# Fitting a nanobody to a transthyretin-like protein

The site on this transthyretin-like family protein from Strongyloidea posed a mixed chemical problem. Its strands carried valine, leucine and methionine residues alongside charged aspartates and a lysine, so a binder had to cover a greasy patch while accommodating the charges nearby. Every structure and outcome below was computed, and none rests on a measured affinity.

Target sequence: MRPVVTVLLTISTAFTCDLTAKLLSESNEPVWAQFLFHNGTESPVYEFKSKDSNHTVNIMGSPCNMKPTVLKSYKEKPGRDSKPLGESSAFIEGVGMLDYQIYANSPPRMGMRLGVSCGFGDCGARG

Starting nanobody (VHH): QVQLVESGGGLVQPGRSLRLSCAASGYISSIIVTAWYRQAPGKQRELVASIHNKGATNYADSVKGRFTISRDNGKNTVYLQMNSLKPEDTAVYYCNVDIRDYWGQGTQVTVSS

Here is the predicted structure of the unmutated complex.
Amino acid sequence: MRPVVTVLLTISTAFTCDLTAKLLSESNEPVWAQFLFHNGTESPVYEFKSKDSNHTVNIMGSPCNMKPTVLKSYKEKPGRDSKPLGESSAFIEGVGMLDYQIYANSPPRMGMRLGVSCGFGDCGARG
Amino acid sequence: QVQLVESGGGLVQPGRSLRLSCAASGYISSIIVTAWYRQAPGKQRELVASIHNKGATNYADSVKGRFTISRDNGKNTVYLQMNSLKPEDTAVYYCNVDIRDYWGQGTQVTVSS
């Protein structure tokens, strides 16, 4: 009852993060990717059959930047014990769009950001 | 497919204003972010401003306070109001949606005395 101040502060932290991630393969060979989201949940495994294959993923939270958002890539369809080829790990937040490039032989990279801040981690070009 | 047509460029003196338009057609209901970019000769294309379909806007530091991006409600047009133009704003201006890898011809803005 007396924690009215707590409600005020939680209202300030109730902003809605709404990110659209566009994943684009730069590989002529099949590659796979999967997010570990900031809230600890995993996305489906996305298959990229050839160059320019893409997937669009929505990332939401209140907020999104208390833990990193991690994109892992694989040269073969991953199972439970698969080791990723590489990963992009970053603290991101905002209402906007960003892209990632997925490669056959190197970690994924964050590219452009439109309305998305990146505090630290594997940040791409400032949009 | 979404098609974009840029317009509104021209030759103006420093300190003047221009308003650029980005008219979209096709599958426009899927557009999430519209952005204006510019490219001066010999330089890389750079982001100028963006507007999210929920209304959030963002600007490059070099244009904050001078440029305003807006969207016409119910229409397929995004505007860039460019005030207090400087010679450094001279470039071809392009609009793009959702970080797509194709570009139109753009619209030339030249700021010269």

Numbering runs sequentially along each chain and follows no antibody convention. In the starting model, binder Val33, Ala35, Leu47 and Ile99 gathered around target Leu114, while binder Ile32, Asp98 and Ile99 met target Met97. Binder His52 and Ala56 covered target Val95, and binder Lys54 formed a salt bridge with target Asp18. Each round mutated the best design so far, called the reference, and was compared with it.

## Serine 50 to aspartate

Mutating serine 50 to aspartate gave a gain in predicted affinity. In CDR2, the serine had only grazed target Leu114 and Gly115, whereas the aspartate rested against Leu114. Binder framework residue Tyr37 also left target Met112 for Gly127, packing there and hydrogen bonding to its backbone. The new carboxylate formed no salt bridge, so the benefit may have come from closer fit and the repositioned tyrosine. This variant became the reference.

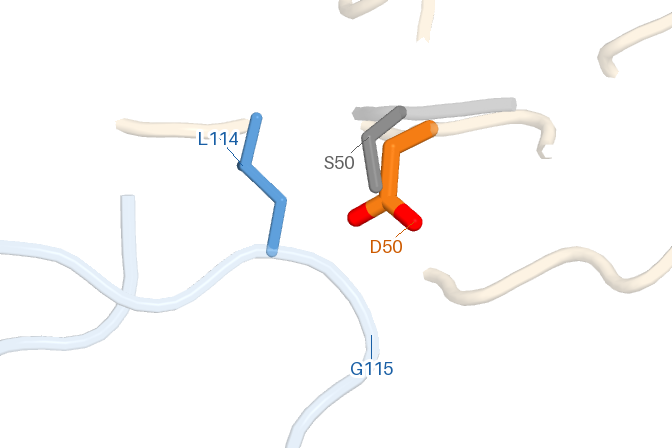
Serine 50 to aspartate beside target Leu114 and Gly115, with the old side chain gray, the new one orange and target residues blue. Throughout, dashed lines are the polar contacts of just the one model drawn; a bond that most other predictions lack is treated as absent in the text.

## Asparagine 58 to serine

The modelled interaction was essentially unaffected by mutating asparagine 58 to serine. Both side chains at this CDR2 position just brushed target Gly115, which suggested that one small polar residue could stand in for another. The reference kept Asn58.

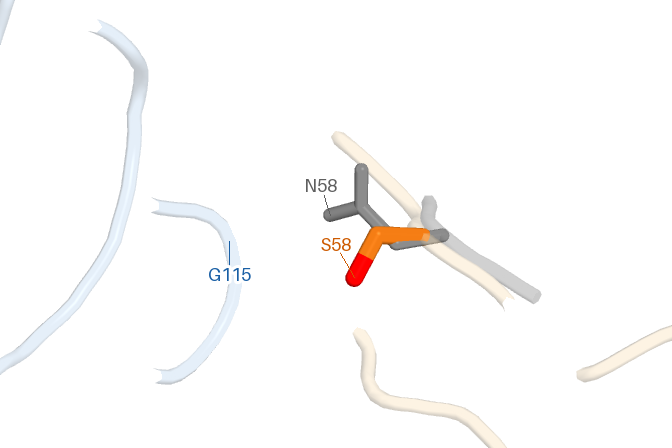
Asparagine 58 to serine beside target Gly115.

## Valine 33 to threonine and aspartate 50 to leucine

When valine 33 to threonine and aspartate 50 to leucine were introduced together, predicted binding weakened sharply. Binder Val33, in CDR1, had lain against target Gly96 and shared target Leu114 with binder Asp50, but the variant could not be placed reliably. Threonine added a hydroxyl to a nonpolar contact, while leucine removed a charge and added bulk. This round could not separate their effects, and neither was kept.

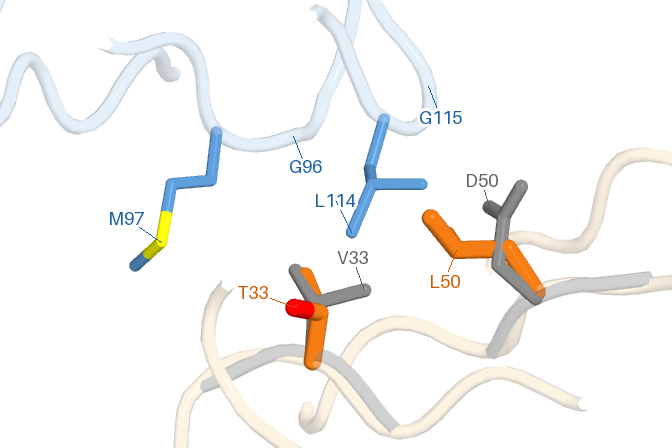
Valine 33 to threonine and aspartate 50 to leucine, overlaid on the earlier pose near target Gly96 and Leu114.

## Aspartate 98 to glutamate

As for aspartate 98 to glutamate, the nanobody was predicted to bind far worse. This CDR3 residue retained its backbone hydrogen bond to target Lys22 and its contact with target Met97, but binder Asp50 came off target Leu114. Since the charge was unchanged, the extra methylene may have disturbed how the binder sat. Asp98 stayed.

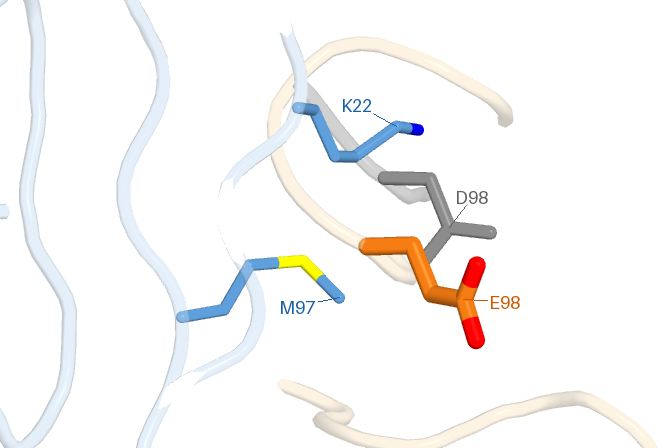
Aspartate 98 to glutamate beside target Lys22 and Met97.

## Isoleucine 32 to leucine

Changing isoleucine 32 to leucine brought a large loss of predicted affinity. Both isomers at this CDR1 position lay against target Thr20 and Met97, so the contacts did not explain the result. Isoleucine branches closer to the backbone, and that shape may have suited the loop or the surface better. The mutation was dropped.

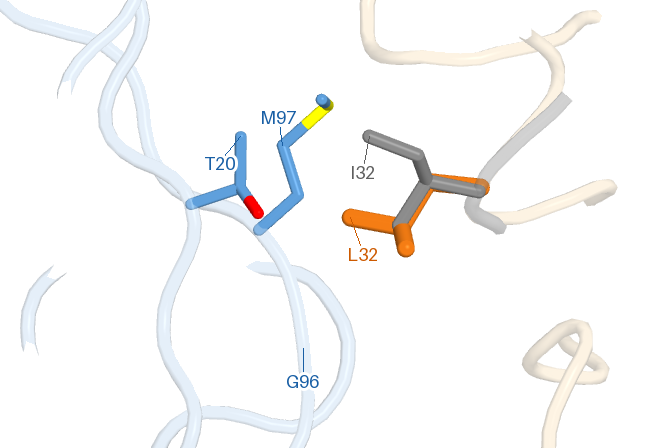
Isoleucine 32 to leucine beside target Thr20, Gly96 and Met97.

## Isoleucine 32 to phenylalanine

The computed interaction suffered when isoleucine 32 was mutated to phenylalanine. The nanobody adopted a different pose, with the ring meeting target Phe37 and Met60 instead of Thr20 and Met97. An aromatic ring may have been too large for the original spot. Together with the leucine result, this suggested that hydrophobicity alone was insufficient, and Ile32 remained.

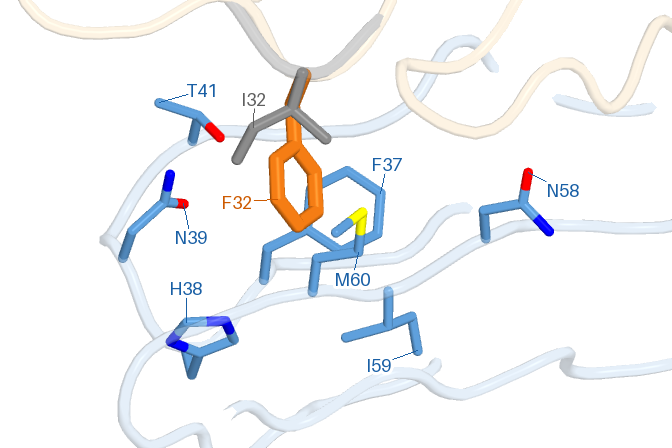
Isoleucine 32 to phenylalanine near target Phe37 and Met60, with the old binder overlaid on the new pose.

## Asparagine 58 to valine

With asparagine 58 changed to valine, binding was expected to weaken greatly. The asparagine had made only glancing contact with target Gly115, yet the variant had no dependable placement. So light a contact could hardly explain the loss. Because serine had been tolerated, valine's branching or lack of polarity may have unsettled this end of CDR2. The reference was unchanged.

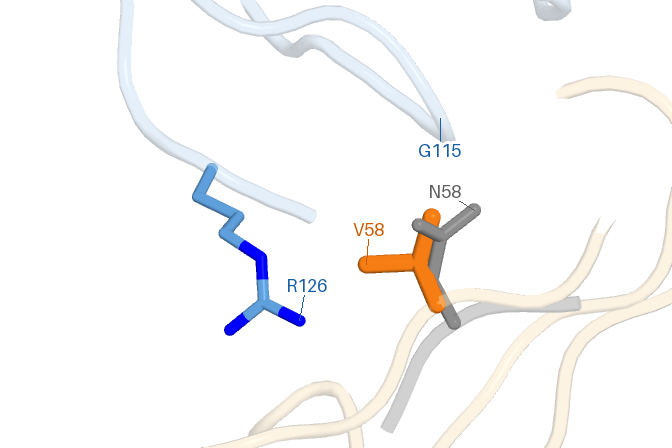
Asparagine 58 to valine near target Gly115 and Arg126.

## Histidine 52 to isoleucine and isoleucine 99 to leucine

Carrying both histidine 52 to isoleucine and isoleucine 99 to leucine, the nanobody ended up with much poorer predicted binding. In CDR2, the histidine had covered target Val95 and Gly96, which the isoleucine scarcely reached. Binder Ala56 also lost target Val95, and binder Val33 shifted from target Gly96 to Met97. In CDR3, the leucine kept its predecessor's packing partners and added target Asp99. The lost contacts clustered around binder position 52, making it the likelier cause, though the pair alone could not prove that. The variant was set aside.

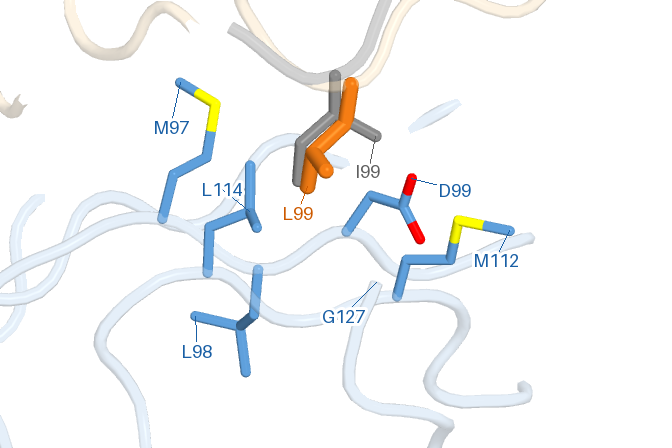
Isoleucine 99 to leucine in the double mutant, near target Met97, Leu98, Asp99, Met112 and Leu114.

## Aspartate 98 to asparagine

Mutating aspartate 98 to asparagine left predicted affinity about level. The amide still met target Met97, but the backbone hydrogen bond to target Lys22 disappeared. Salt bridges formed from binder Arg100 to target Asp99 and from binder Asp101 to target Lys22, while binder Val33 and Ala35 lost target Gly96 and Leu114, respectively. These changes may have cancelled out. Set beside glutamate, the result suggested that size mattered more here than charge. The reference kept Asp98.

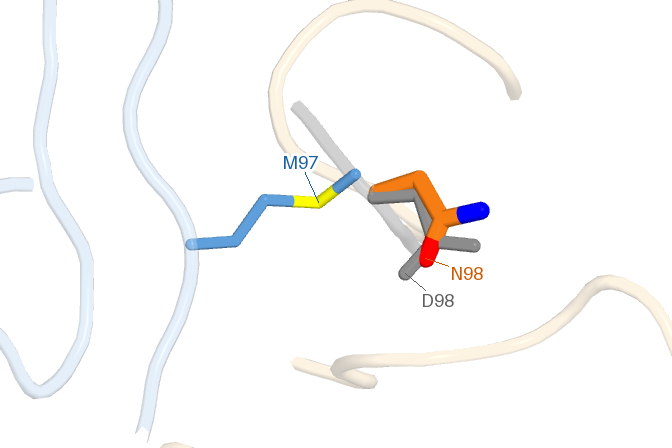
Aspartate 98 to asparagine beside target Met97.

## Aspartate 50 to leucine

The predicted interaction suffered badly from aspartate 50 to leucine alone. Where the aspartate had rested on target Leu114, the variant yielded no convincing complex. Leucine might seem a natural partner for another leucine, but this position apparently preferred something smaller and polar. The mutation was discarded. It was also enough to account for the earlier loss in combination with binder Thr33, leaving the threonine's own effect unknown.

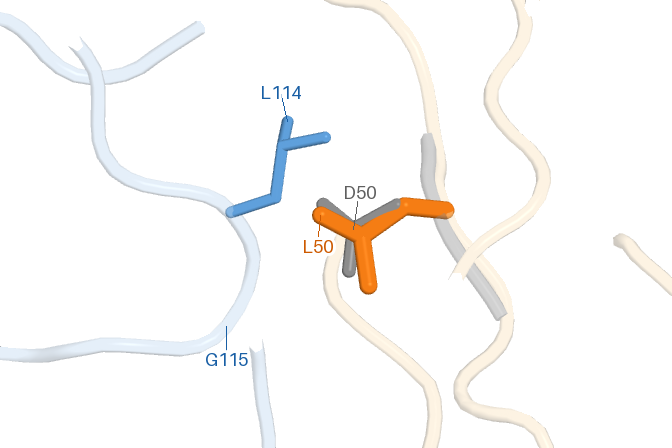
Aspartate 50 to leucine, overlaid on the earlier pose near target Leu114 and Gly115.

## Isoleucine 99 to leucine

When isoleucine 99 to leucine was introduced by itself, predicted binding improved. The leucine preserved contacts with target Met97, Leu98, Met112 and Leu114 and also reached target Asp99. Moving the branch outward probably let it spread better over this largely nonpolar stretch. This variant became the reference. The result also pointed to histidine 52 to isoleucine as the damaging half of the earlier pair, where it had masked a useful mutation.

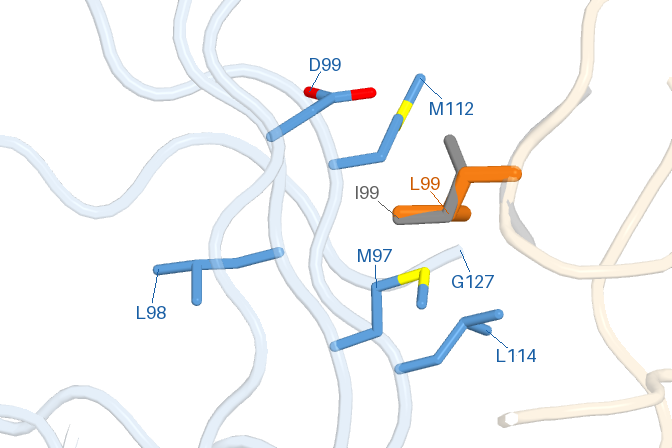
Isoleucine 99 to leucine beside target Met97, Leu98, Asp99, Met112 and Leu114.

## Alanine 35 to tyrosine

As for alanine 35 to tyrosine, the nanobody was expected to bind far worse. The alanine's methyl group, in CDR1, had sat against target Leu114, and with tyrosine no reliable arrangement emerged. Several binder side chains already surrounded that leucine, so there was probably no room for a phenol ring. Ala35 was retained.

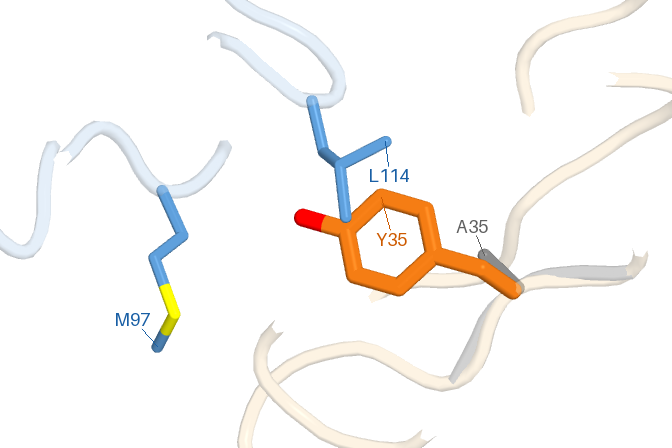
Alanine 35 to tyrosine, overlaid on the earlier pose near target Met97 and Leu114.

## Asparagine 53 to arginine and alanine 56 to valine

Combining asparagine 53 to arginine with alanine 56 to valine produced a gain in predicted affinity. Both lay in CDR2. Position 53 had no lasting contact with the target before or after, while position 56 stayed against target Val95. Valine may have offered more nonpolar surface there, and arginine may have acted through charge or loop shape, but neither was tested alone. Both were carried into the new reference.

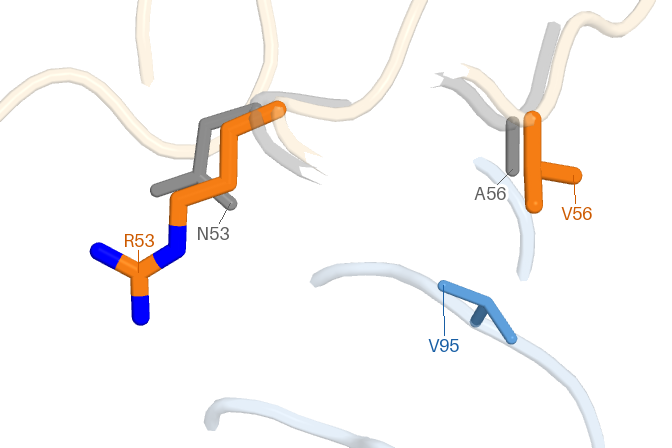
Asparagine 53 to arginine and alanine 56 to valine, shown with target Val95.

## Aspartate 50 to tyrosine and histidine 52 to methionine

The modelled interaction suffered heavily from aspartate 50 to tyrosine paired with histidine 52 to methionine. The tyrosine lay against target Leu114 and Gly115 and hydrogen bonded to the backbone of target Val95, while the methionine kept target Gly96 but lost Val95. Binder Leu99 gained target Arg113, and binder Val33 moved from target Gly96 to Met97. However, binder Ala35 left target Leu114, and binder Tyr37 lost its hydrogen bond to target Gly127. The new contacts seemed to come at the expense of the established fit, and neither mutation was kept.

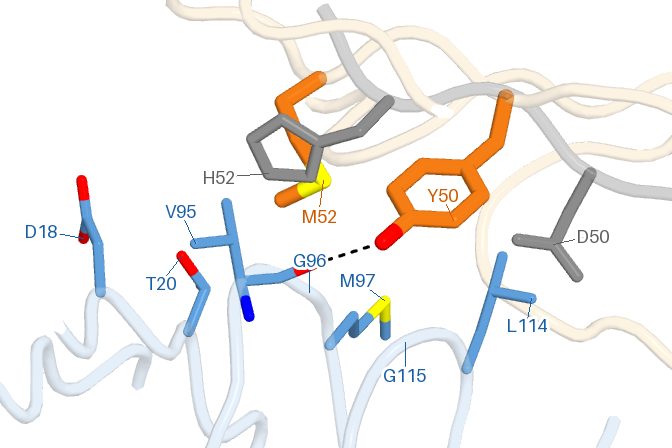
Aspartate 50 to tyrosine and histidine 52 to methionine near target Val95, Gly96, Leu114 and Gly115.

## Valine 33 to phenylalanine and leucine 99 to serine

Once valine 33 to phenylalanine and leucine 99 to serine were introduced, computed binding weakened severely. Both original residues had touched target Leu114, and the variant's position on the target was uncertain. Phenylalanine could have crowded target Gly96, while serine gave up the broad nonpolar surface that had reached target Met97 and Met112. Either might have sufficed, and the reference stood.

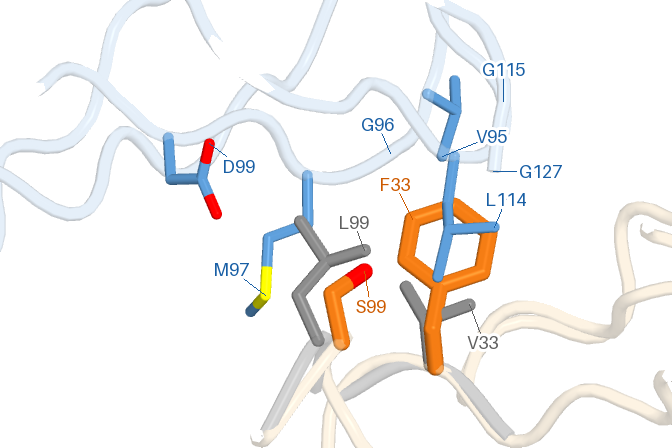
Valine 33 to phenylalanine and leucine 99 to serine, overlaid on the earlier pose near target Gly96, Met97 and Leu114.

## Aspartate 98 to leucine

With aspartate 98 mutated to leucine, the nanobody ended up binding far worse in the prediction. The aspartate had engaged target Lys22 and Met97, but no trustworthy pose was found for the variant. Given the asparagine and glutamate results, this position appeared to need a side chain that was both short and polar. The leucine was not kept.

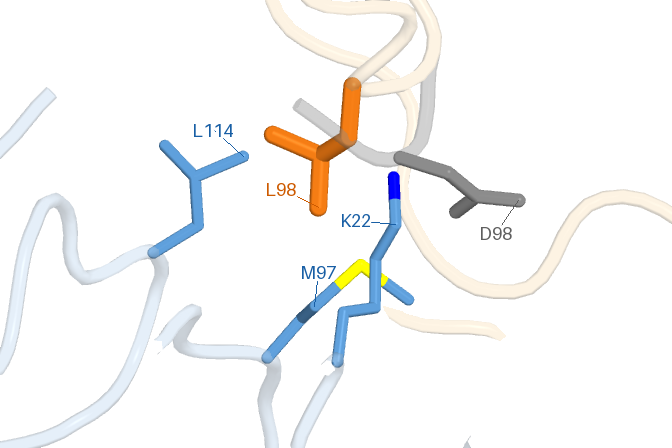
Aspartate 98 to leucine, overlaid on the earlier pose near target Lys22, Met97 and Leu114.

## Arginine 100 to leucine

Mutating arginine 100 to leucine caused a loss of predicted affinity. Either residue at this CDR3 position only skimmed target Lys22, so direct contacts offered no explanation. Arginine may have contributed through longer-range electrostatics or by suiting a solvated position. It remained in the reference.

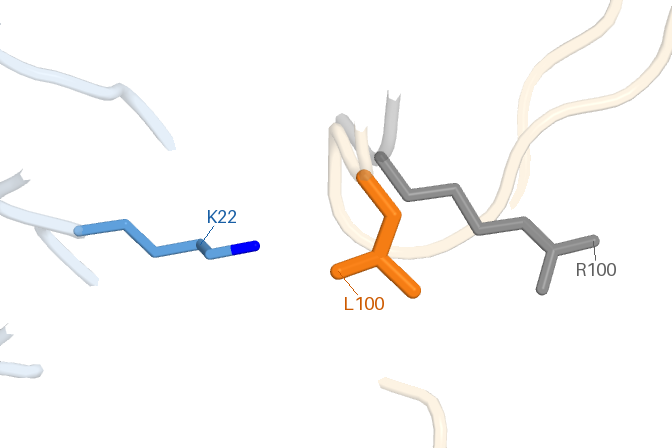
Arginine 100 to leucine near target Lys22.

## Aspartate 50 to glutamate and aspartate 98 to tyrosine

The predicted interaction suffered greatly under aspartate 50 to glutamate together with aspartate 98 to tyrosine. The first aspartate had met target Leu114 and the second target Lys22 and Met97, but the variant could not be positioned with confidence. Both mutations enlarged short side chains, so crowding was plausible, although neither could be singled out. Both were dropped.

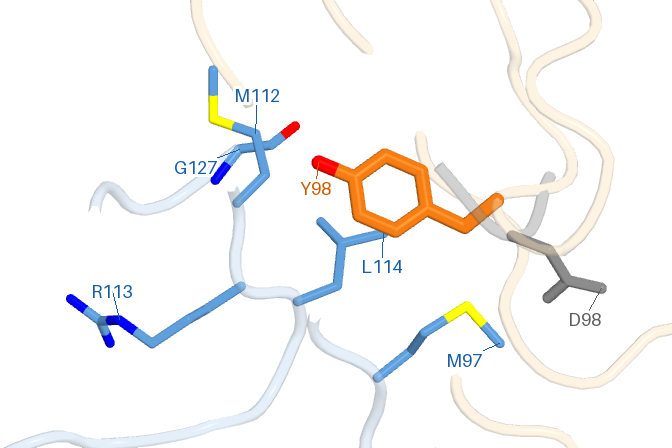
Aspartate 98 to tyrosine in the double mutant, overlaid on the earlier pose near target Met97, Met112 and Leu114.

## Aspartate 50 to serine

When aspartate 50 was returned to serine, predicted binding weakened. Close packing against target Leu114 dwindled to a light touch. This mirrored the first round and suggested that the aspartate's fit still mattered after the intervening mutations. Asp50 stayed.

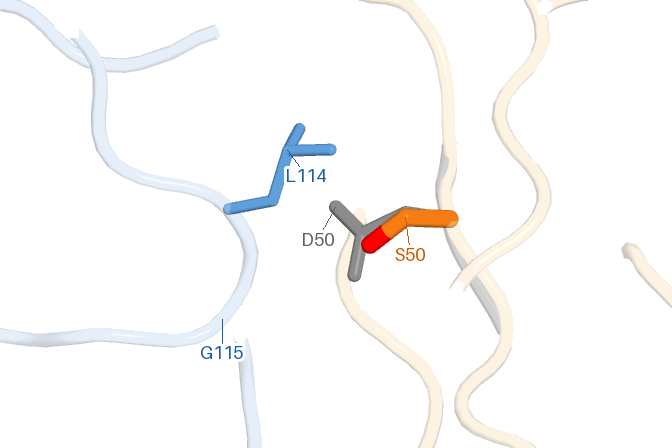
Aspartate 50 to serine beside target Leu114 and Gly115.

## The resulting design

The best design combined serine 50 to aspartate, asparagine 53 to arginine, alanine 56 to valine and isoleucine 99 to leucine. It was predicted to bind far better than the starting nanobody, and its interface was modelled with confidence.

Final sequence: QVQLVESGGGLVQPGRSLRLSCAASGYISSIIVTAWYRQAPGKQRELVADIHRKGVTNYADSVKGRFTISRDNGKNTVYLQMNSLKPEDTAVYYCNVDLRDYWGQGTQVTVSS

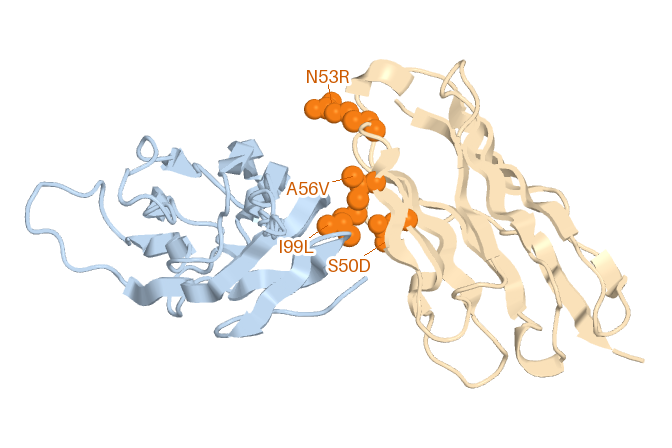
The whole final complex, with the target pale blue, the binder pale orange and side chains that differ from the start as orange spheres.

## What this target wants from a binder

The predictions favored closely fitted nonpolar side chains around target Met97 and Leu114. On the binder, that meant isoleucine at 32, a small residue such as alanine at 35 and leucine at 99, accompanied by Val33 and Leu47. Over target Val95 they favored binder His52, along with Val56, whose benefit was seen only in combination with Arg53.

Short polar residues were preferred alongside this core: aspartate at binder position 50, aspartate or asparagine at 98, and asparagine or serine at 58. The best model also kept binder Arg100, the salt bridge from binder Lys54 to target Asp18, and the hydrogen bond from binder Tyr37 to the backbone of target Gly127.

The predictions disfavored aromatic bulk at binder positions 32 and 35, and aliphatic replacements for the polar residues at 50, 52, 58, 98 and 100. Even conservative mutations, such as leucine at 32 or glutamate at 98, were costly, so side-chain length and branching appeared to matter as much as chemical class.